Shaping a nanobody against a Natronorubrum DUF7344 protein

The surface this nanobody covers is a stretch of helix, the strand that follows it and the loop just beyond, where hydrophobic side chains sit beside acidic ones. It belongs to a DUF7344 domain-containing protein from Natronorubrum, and the sequence here may be just one domain of it. Every structure and binding effect below is computed, not measured.

Target sequence: MPDTGMISHDEDELLETAVVVLSHPWRRFFARYATRYRSGTFLVDEFATALTDRVVGPLDLTDVQTKLRHVHLPKLADAGLLEYDLVAERISPNYELLDGALDSLRLTVEEIQHERADSEWMGID

Starting nanobody (VHH): QVQLQESGGGLVQAGGSLRLSCAASGGILSLATVGWFRQAPGKEREFVAASDLIVDSTYYADSVRGRFTISRDNAKNTVYLEMNSLKPEDTAVYYCAATQIYSSRFRQPESYSFWGQGTQVTVSS

A model of the two together, with the target as the first chain:
Amino acid sequence: MPDTGMISHDEDELLETAVVVLSHPWRRFFARYATRYRSGTFLVDEFATALTDRVVGPLDLTDVQTKLRHVHLPKLADAGLLEYDLVAERISPNYELLDGALDSLRLTVEEIQHERADSEWMGID
Amino acid sequence: QVQLQESGGGLVQAGGSLRLSCAASGGILSLATVGWFRQAPGKEREFVAASDLIVDSTYYADSVRGRFTISRDNAKNTVYLEMNSLKPEDTAVYYCAATQIYSSRFRQPESYSFWGQGTQVTVSS
């Protein structure tokens, strides 16, 4: 059988992707933005405007667009979470992988919180 | 529209060197990735090397790592593949390819929209 996967997505690799790539708030907002609307593809400028309005605050939109193009979109793409067309300036998210990355983070936090509650109940350091 | 033209192929003895050139009419500033692929008779086209033009990284197939070097000259809109310590197994038609889509799938020929016509490299033993 041909190996058609670009990234092996067992649970440990997916969590590593989520922790490393989604460690930055702009990249986390991207994952939430893309998976909330699921509108297929969208323009970099559309995302940059939303990011500026909802996360970054009163910053220069041009600076946000520059950092998206040269830092954050490449990091997301290198992890397989999106592709982007430089000429059309259009982003194509990988919804399945984004969903998996977000779910891995949620499950990990829930496990840690459960373990802490058990430890506090028993009074152990 | 981007058009690619390879040059620099030829016949060389084992252990020798060649430098391939890939000239991109329309310029390389609109490109995300330029890659080199090769195809020996009766075989599928295989990845050789790629230059990521956005984050300025280079990638190589294991079979050529340490022997081949990819580089670029932005003023001449040209990407080079410098091939040293050539082996008979390197004999193939070498193709330059390019894409305007930034993607982690740059080792796959299907990710490239523009292709040159190829240049023959023959390494005699």

Numbering runs straight along each chain, with no antibody scheme. The target's helix presents P74, A77 and D78, its strand E83, Y84 and D85, and its loop L86 and V87. All edits are to the binder. Each step is made on, and compared with, the template: the best design so far.

Does the binder bind better with A to W at position 32, in CDR1, and R to F at position 105, in CDR3?

Result: No, it is predicted to bind far worse, and no reliable pose emerges. In the template, A32 rests against the target's L86, while R105 only grazes the target's E83. Tryptophan may be too big for alanine's place, and phenylalanine removes a positive charge near an acid. Either could be responsible.

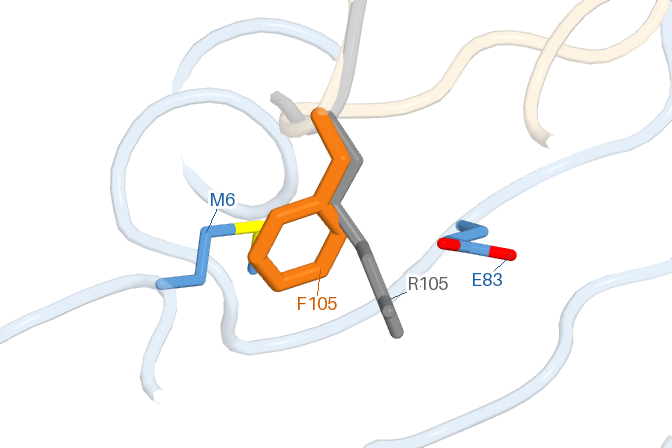
R to F at position 105, overlaid on the template's pose near target M6 and E83, with the old side chain gray, the new one orange and target residues blue. In every panel, a dashed line is a polar contact in that particular model; the text counts only contacts that most of the models share.

Is binding impaired by I to T at position 54, in CDR2, and Y to N at position 102, in CDR3?

Result: Yes, the prediction is severely impaired, with no dependable placement of the binder. I54 lies against the target's L86. Y102 reaches across the target's P74, A77 and Y84, hydrogen bonds to D78, and pairs its backbone with that of Y84. Both replacements are smaller and polar, which probably leaves hydrophobic surface poorly covered.

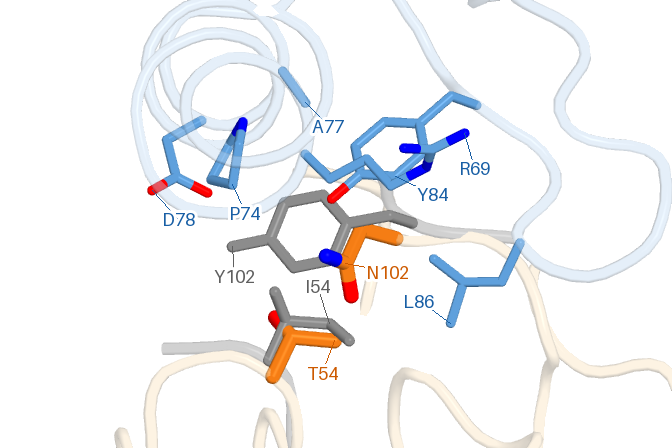
Y to N at position 102 and I to T at position 54, overlaid on the template's pose by target P74, A77, D78, Y84 and L86.

With Y to Q at position 102 and R to Y at position 105, does binding go down?

Result: Yes, predicted binding drops sharply, and the pose becomes uncertain. Glutamine can hydrogen bond, but it is probably a poor substitute for a ring lying on the target's P74, A77 and Y84. The charge near the target's E83 disappears too, so the blame cannot be divided.

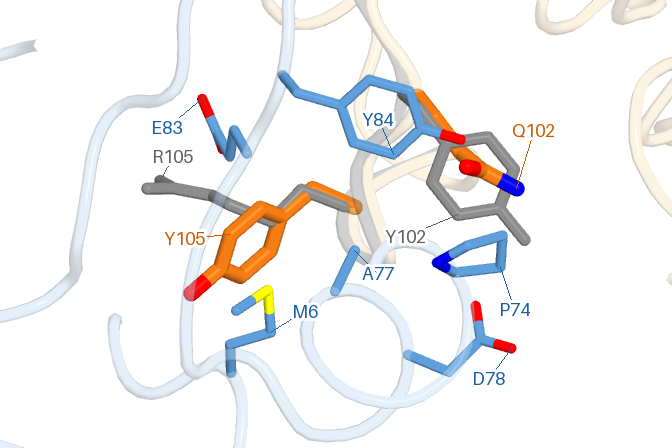
Y to Q at position 102 and R to Y at position 105, overlaid on the template's pose near target P74, D78, E83 and Y84.

Will the target be bound less tightly after Q to R at position 100 and I to F at position 101, both in CDR3?

Result: Yes, much less tightly in the model, which finds no convincing complex. Q100 makes a backbone hydrogen bond with the target's L86 and leans on V87, while I101 lies against the target's D85. Larger side chains might disturb this close approach to the strand, though the contacts do not identify a cause.

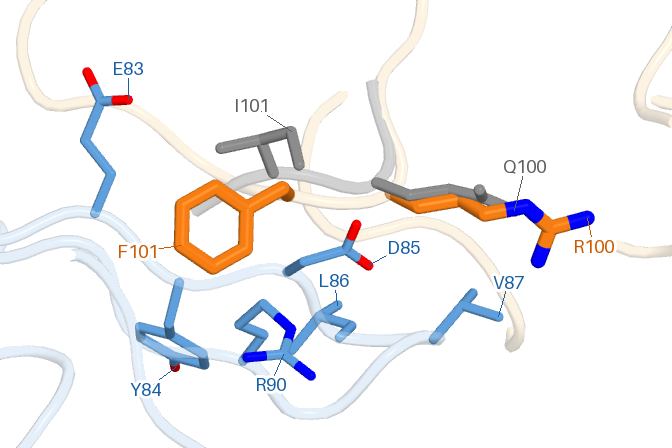
I to F at position 101 and Q to R at position 100, overlaid on the template's pose beside target D85, L86 and V87.

Suppose Y to R at position 102 and S to R at position 103 were present. Would this be a poorer binder?

Result: Yes, a far poorer one by prediction, without a trustworthy pose. Arginines look tempting near the target's D78 and E83. But Y102 sits largely on nonpolar surface, and little S103 already hydrogen bonds to E83. Long, charged side chains may simply not fit these places.

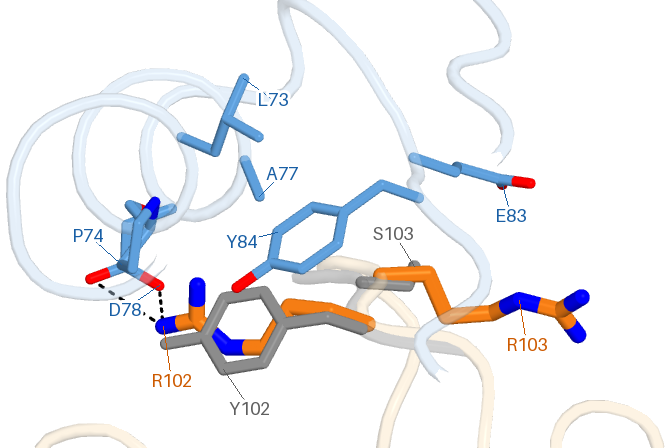
Y to R at position 102 and S to R at position 103, with target P74, A77, D78, E83 and Y84.

Does the binder bind better with I to F at position 54 and V to T at position 55, both in CDR2?

Result: No, computed binding is far worse, and the binder finds no settled position. In the template, I54 meets the target's L86 and V55 meets its P74. One edit adds a bulky ring, while the other keeps the shape but adds a hydroxyl. This step alone cannot separate them.

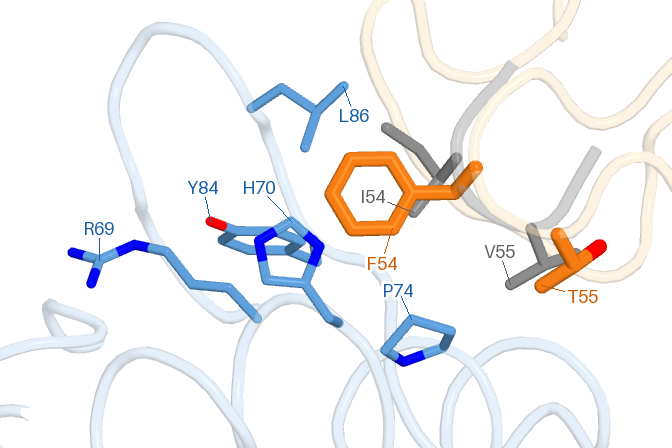
I to F at position 54 and V to T at position 55, near target P74, Y84 and L86.

Is binding impaired by I to V at position 54 together with V to T at position 55?

Result: Not at all; it is predicted to be enhanced, and both edits enter the template. V54 still rests on the target's L86, while T55 only brushes its P74. This design differs from the previous attempt only at position 54, so phenylalanine was the problem there, probably through its bulk. The contacts do not explain the gain over the starting design.

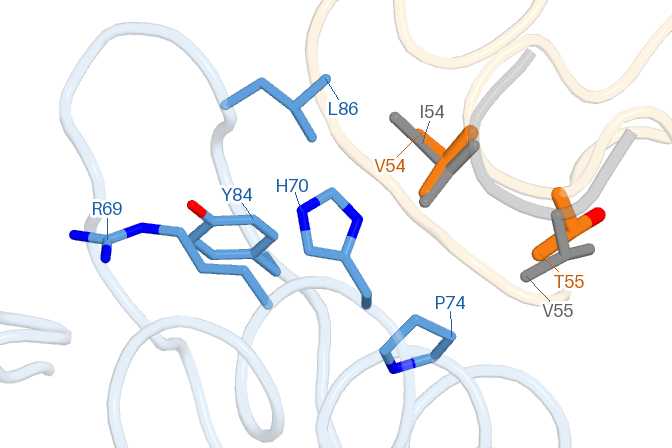
I to V at position 54 and V to T at position 55, near target P74, Y84 and L86.

With Y to G at position 102 and S to D at position 104, both in CDR3, does binding go down?

Result: Yes, it falls steeply in the prediction, leaving no credible pose. Glycine removes the whole side chain that covers the target's P74, A77 and Y84, and makes the loop more flexible. S104 sits against the target's D78, where an aspartate would likely be repelled.

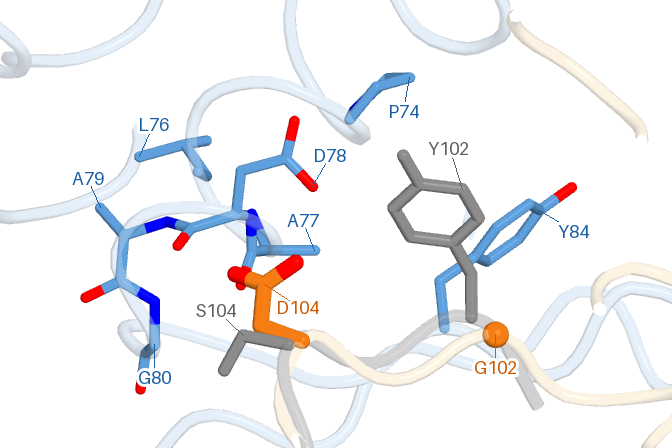
Y to G at position 102 and S to D at position 104, overlaid on the template's pose by target P74, A77, D78 and Y84.

Will the target be bound less tightly after S to P at position 30, in CDR1, and Q to E at position 108, in CDR3?

Result: No, the model has it bound more tightly, and both edits are carried forward. S30 barely reaches the target's L86 and V87, whereas P30 packs against both. Proline offers a compact nonpolar ring and may also stiffen the loop. Position 108 has no lasting target contact before or after, so proline is the likelier contributor, though it is not tested alone.

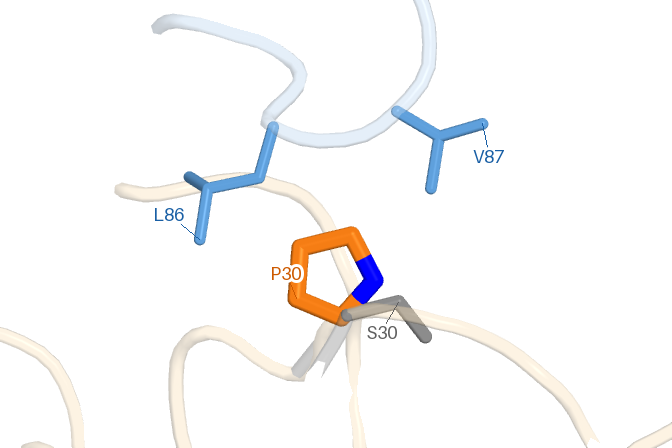
S to P at position 30, beside target L86 and V87.

Suppose P to S at position 30 and Y to L at position 102 were present. Would this be a poorer binder?

Result: Yes, it is predicted to be poorer, so the template stays. Serine gives up the close fit against the target's L86 and V87. L102 keeps the packing on the target's P74, A77 and Y84 and the backbone bond to Y84, but loses D78.

Elsewhere, the binder's T55 settles onto P74, its S104 gains a backbone bond to A77, and its D52 no longer sits close to the like-charged D78. However, its S103 loses the hydrogen bond to E83. The losses apparently outweigh the gains.

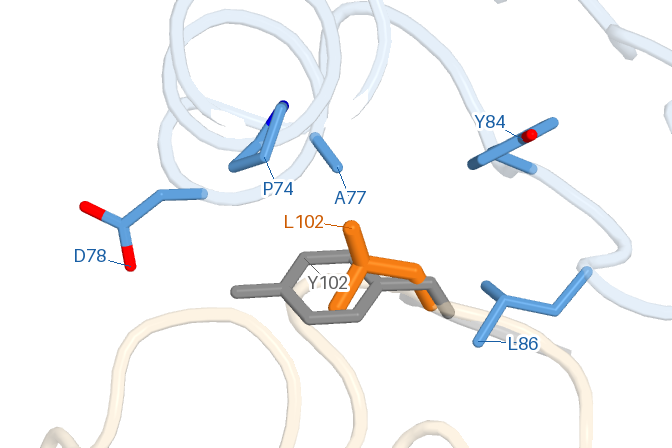
Y to L at position 102, among target P74, A77, D78 and Y84.

Does the binder bind better with Q to I at position 100 and S to D at position 103?

Result: No, far worse according to the model, with no clear pose. Aspartate puts a negative charge where S103 hydrogen bonds to the target's E83, a likely repulsion. Isoleucine branches close to the backbone and might also disturb the bond from position 100 to the target's L86.

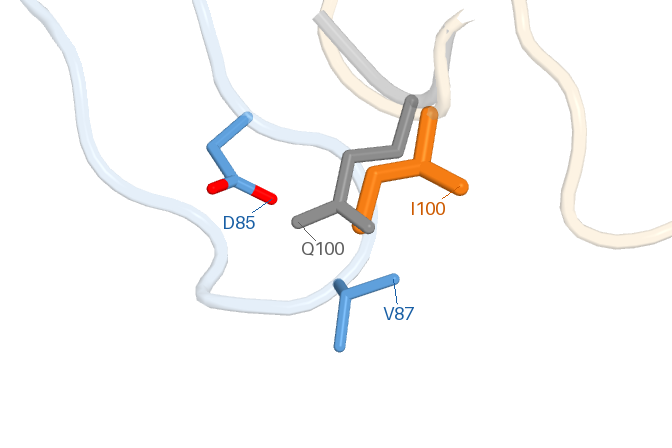
Q to I at position 100, overlaid on the template's pose beside target D85 and V87.

Is binding impaired by P to I at position 30 and R to E at position 105?

Result: Yes, predicted binding is badly impaired, and the placement is unreliable. In the current template, R105 forms a salt bridge with the target's E83, so glutamate would turn attraction into repulsion. Isoleucine remains nonpolar beside the target's L86 and V87, but lacks proline's backbone constraint.

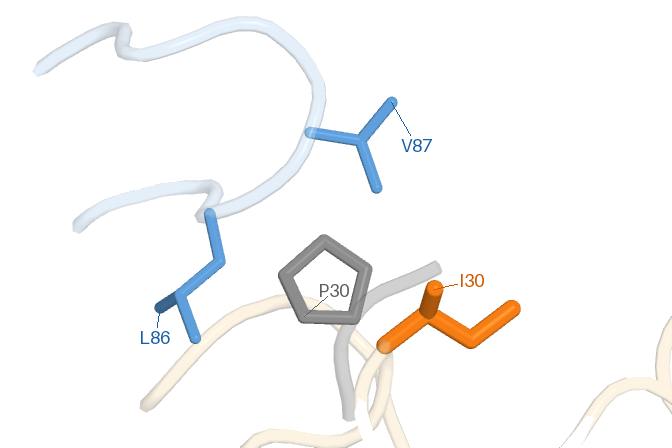
P to I at position 30, overlaid on the template's pose beside target L86 and V87.

With Q to Y at position 100 and Y to L at position 102, does binding go down?

Result: Yes, the computed drop is large. Yet Y100 keeps the backbone bond to the target's L86 and the contact with V87. L102 again holds the target's P74, A77 and Y84 while losing D78, and the binder's D52 is no longer close to that acid. These modest changes do not account for so large a fall.

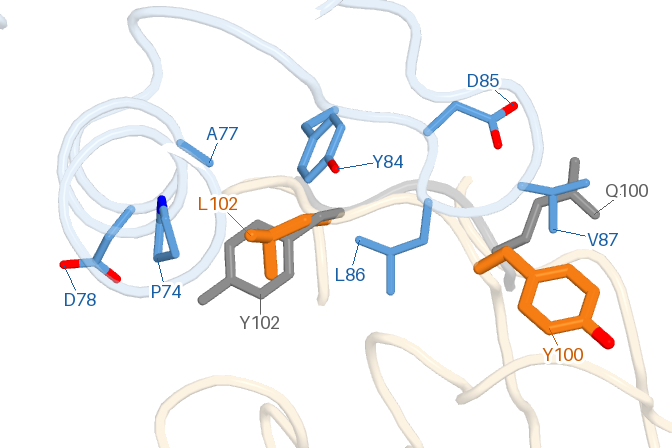
Y to L at position 102 and Q to Y at position 100, with target P74, A77, D78, Y84, L86 and V87.

Will the target be bound less tightly after P to F at position 30 and Y to D at position 102?

Result: Yes, far less tightly by prediction, and no firm pose remains. Aspartate brings a charge to the nonpolar patch around the target's P74, and a like charge toward its D78. Phenylalanine may also be too large for proline's place against the target's L86 and V87.

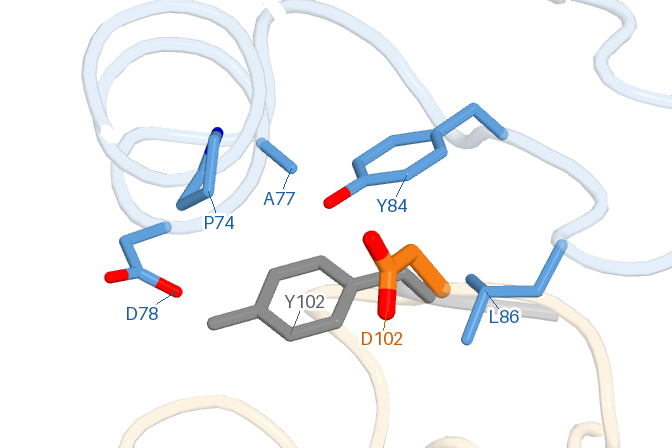
Y to D at position 102, overlaid on the template's pose among target P74, A77, D78 and Y84.

Suppose A to F at position 32 and S to N at position 103 were present. Would this be a poorer binder?

Result: Yes, it is expected to be much poorer, and its pose is in doubt. Both edits enlarge small residues that touch the target, A32 at its L86 and S103 at its E83. Together with the earlier attempts at these positions, this suggests little spare room, although neither is ever changed alone.

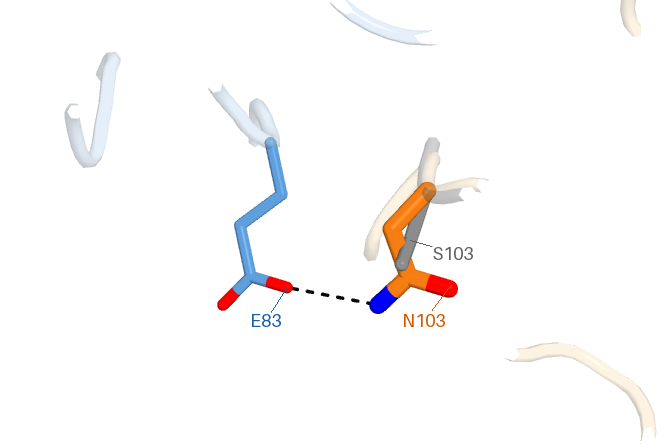
S to N at position 103, next to target E83.

Does the binder bind better with D to N at position 52, in CDR2, and Y to L at position 102?

Result: Yes, it is predicted to bind better, and this becomes the template. D52 sits near the target's D78, acid beside acid, while neutral N52 makes no persistent target contact. L102 keeps the packing on the target's P74, A77 and Y84 and the backbone bond to Y84.

The tyrosine's hydrogen bond to D78 is gone, but the binder's Y59 now supplies one. The binder's T55 also packs against P74, and its S104 gains a backbone bond to A77. Leucine appeared in two losing designs, so its value seems to depend on its company. Here P30 and Q100 are intact and the charge at position 52 is gone.

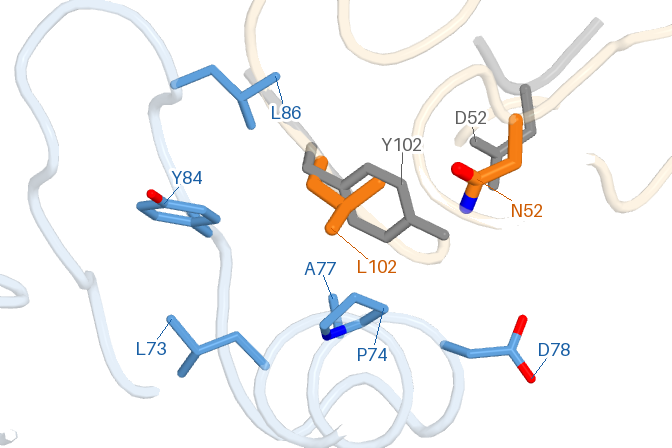
Y to L at position 102 and D to N at position 52, with target P74, A77, D78 and Y84.

Is binding impaired by L to F at position 31, in CDR1, and L to I at position 102?

Result: Yes, heavily so in the model, and the template is unchanged. Position 31 only skims the target's L86 with either side chain. I102 keeps its packing and backbone bond with the target's Y84, but loses P74 and A77. Isoleucine branches nearer the backbone than leucine and seems unable to reach the helix, the likelier cause of the loss.

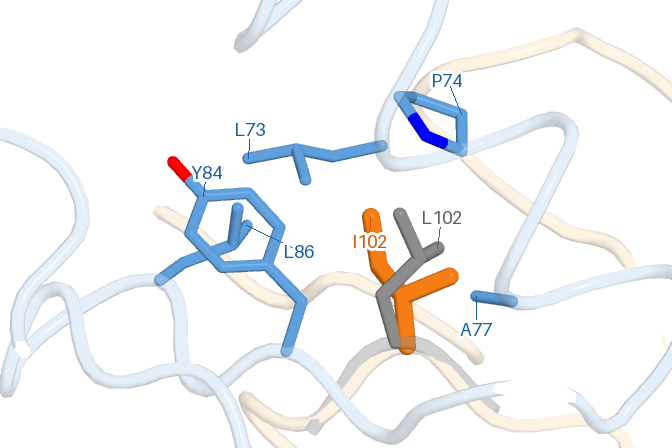
L to I at position 102, near target P74, A77 and Y84.

The best design overall carries S to P at position 30, D to N at position 52, I to V at position 54, V to T at position 55, Y to L at position 102 and Q to E at position 108. It is predicted to bind far better than the starting nanobody, with a confidently modelled interface.

Final sequence: QVQLQESGGGLVQAGGSLRLSCAASGGILPLATVGWFRQAPGKEREFVAASNLVTDSTYYADSVRGRFTISRDNAKNTVYLEMNSLKPEDTAVYYCAATQILSSRFREPESYSFWGQGTQVTVSS

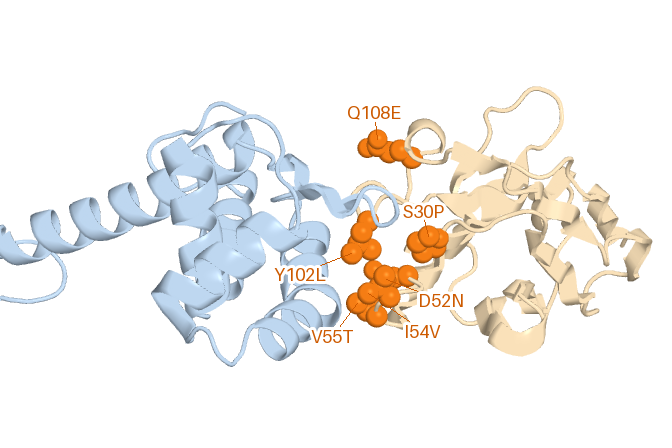
The final complex, with the target pale blue, the binder pale orange and the side chains that differ from the start as orange spheres.

So what does this target want? The predictions favor a CDR3 that runs along the target's strand, with backbone bonds from Q100 to L86 and from position 102 to Y84, and with I101 resting on E83 and D85. Position 102 needs a hydrophobic side chain that spans the target's P74, A77 and Y84: tyrosine, or leucine in the right company. Around the target's L86 and V87, the models favor the binder's L29 and compact P30 and A32. In CDR2, they favor valine at position 54, with T55 against the target's P74.

The target's acids are best met, in these predictions, by small hydroxyls and a well-placed positive charge: S103 and R105 at E83, and S104 and Y59 at D78, with a neutral residue at position 52. Since edits came in pairs, most individual blame is inferred. Still, the predictions argue against acids at positions 102 to 105, against glycine, isoleucine or non-aromatic polar residues at 102, against replacing Q100, and against bulky rings at 30, 32 and 54.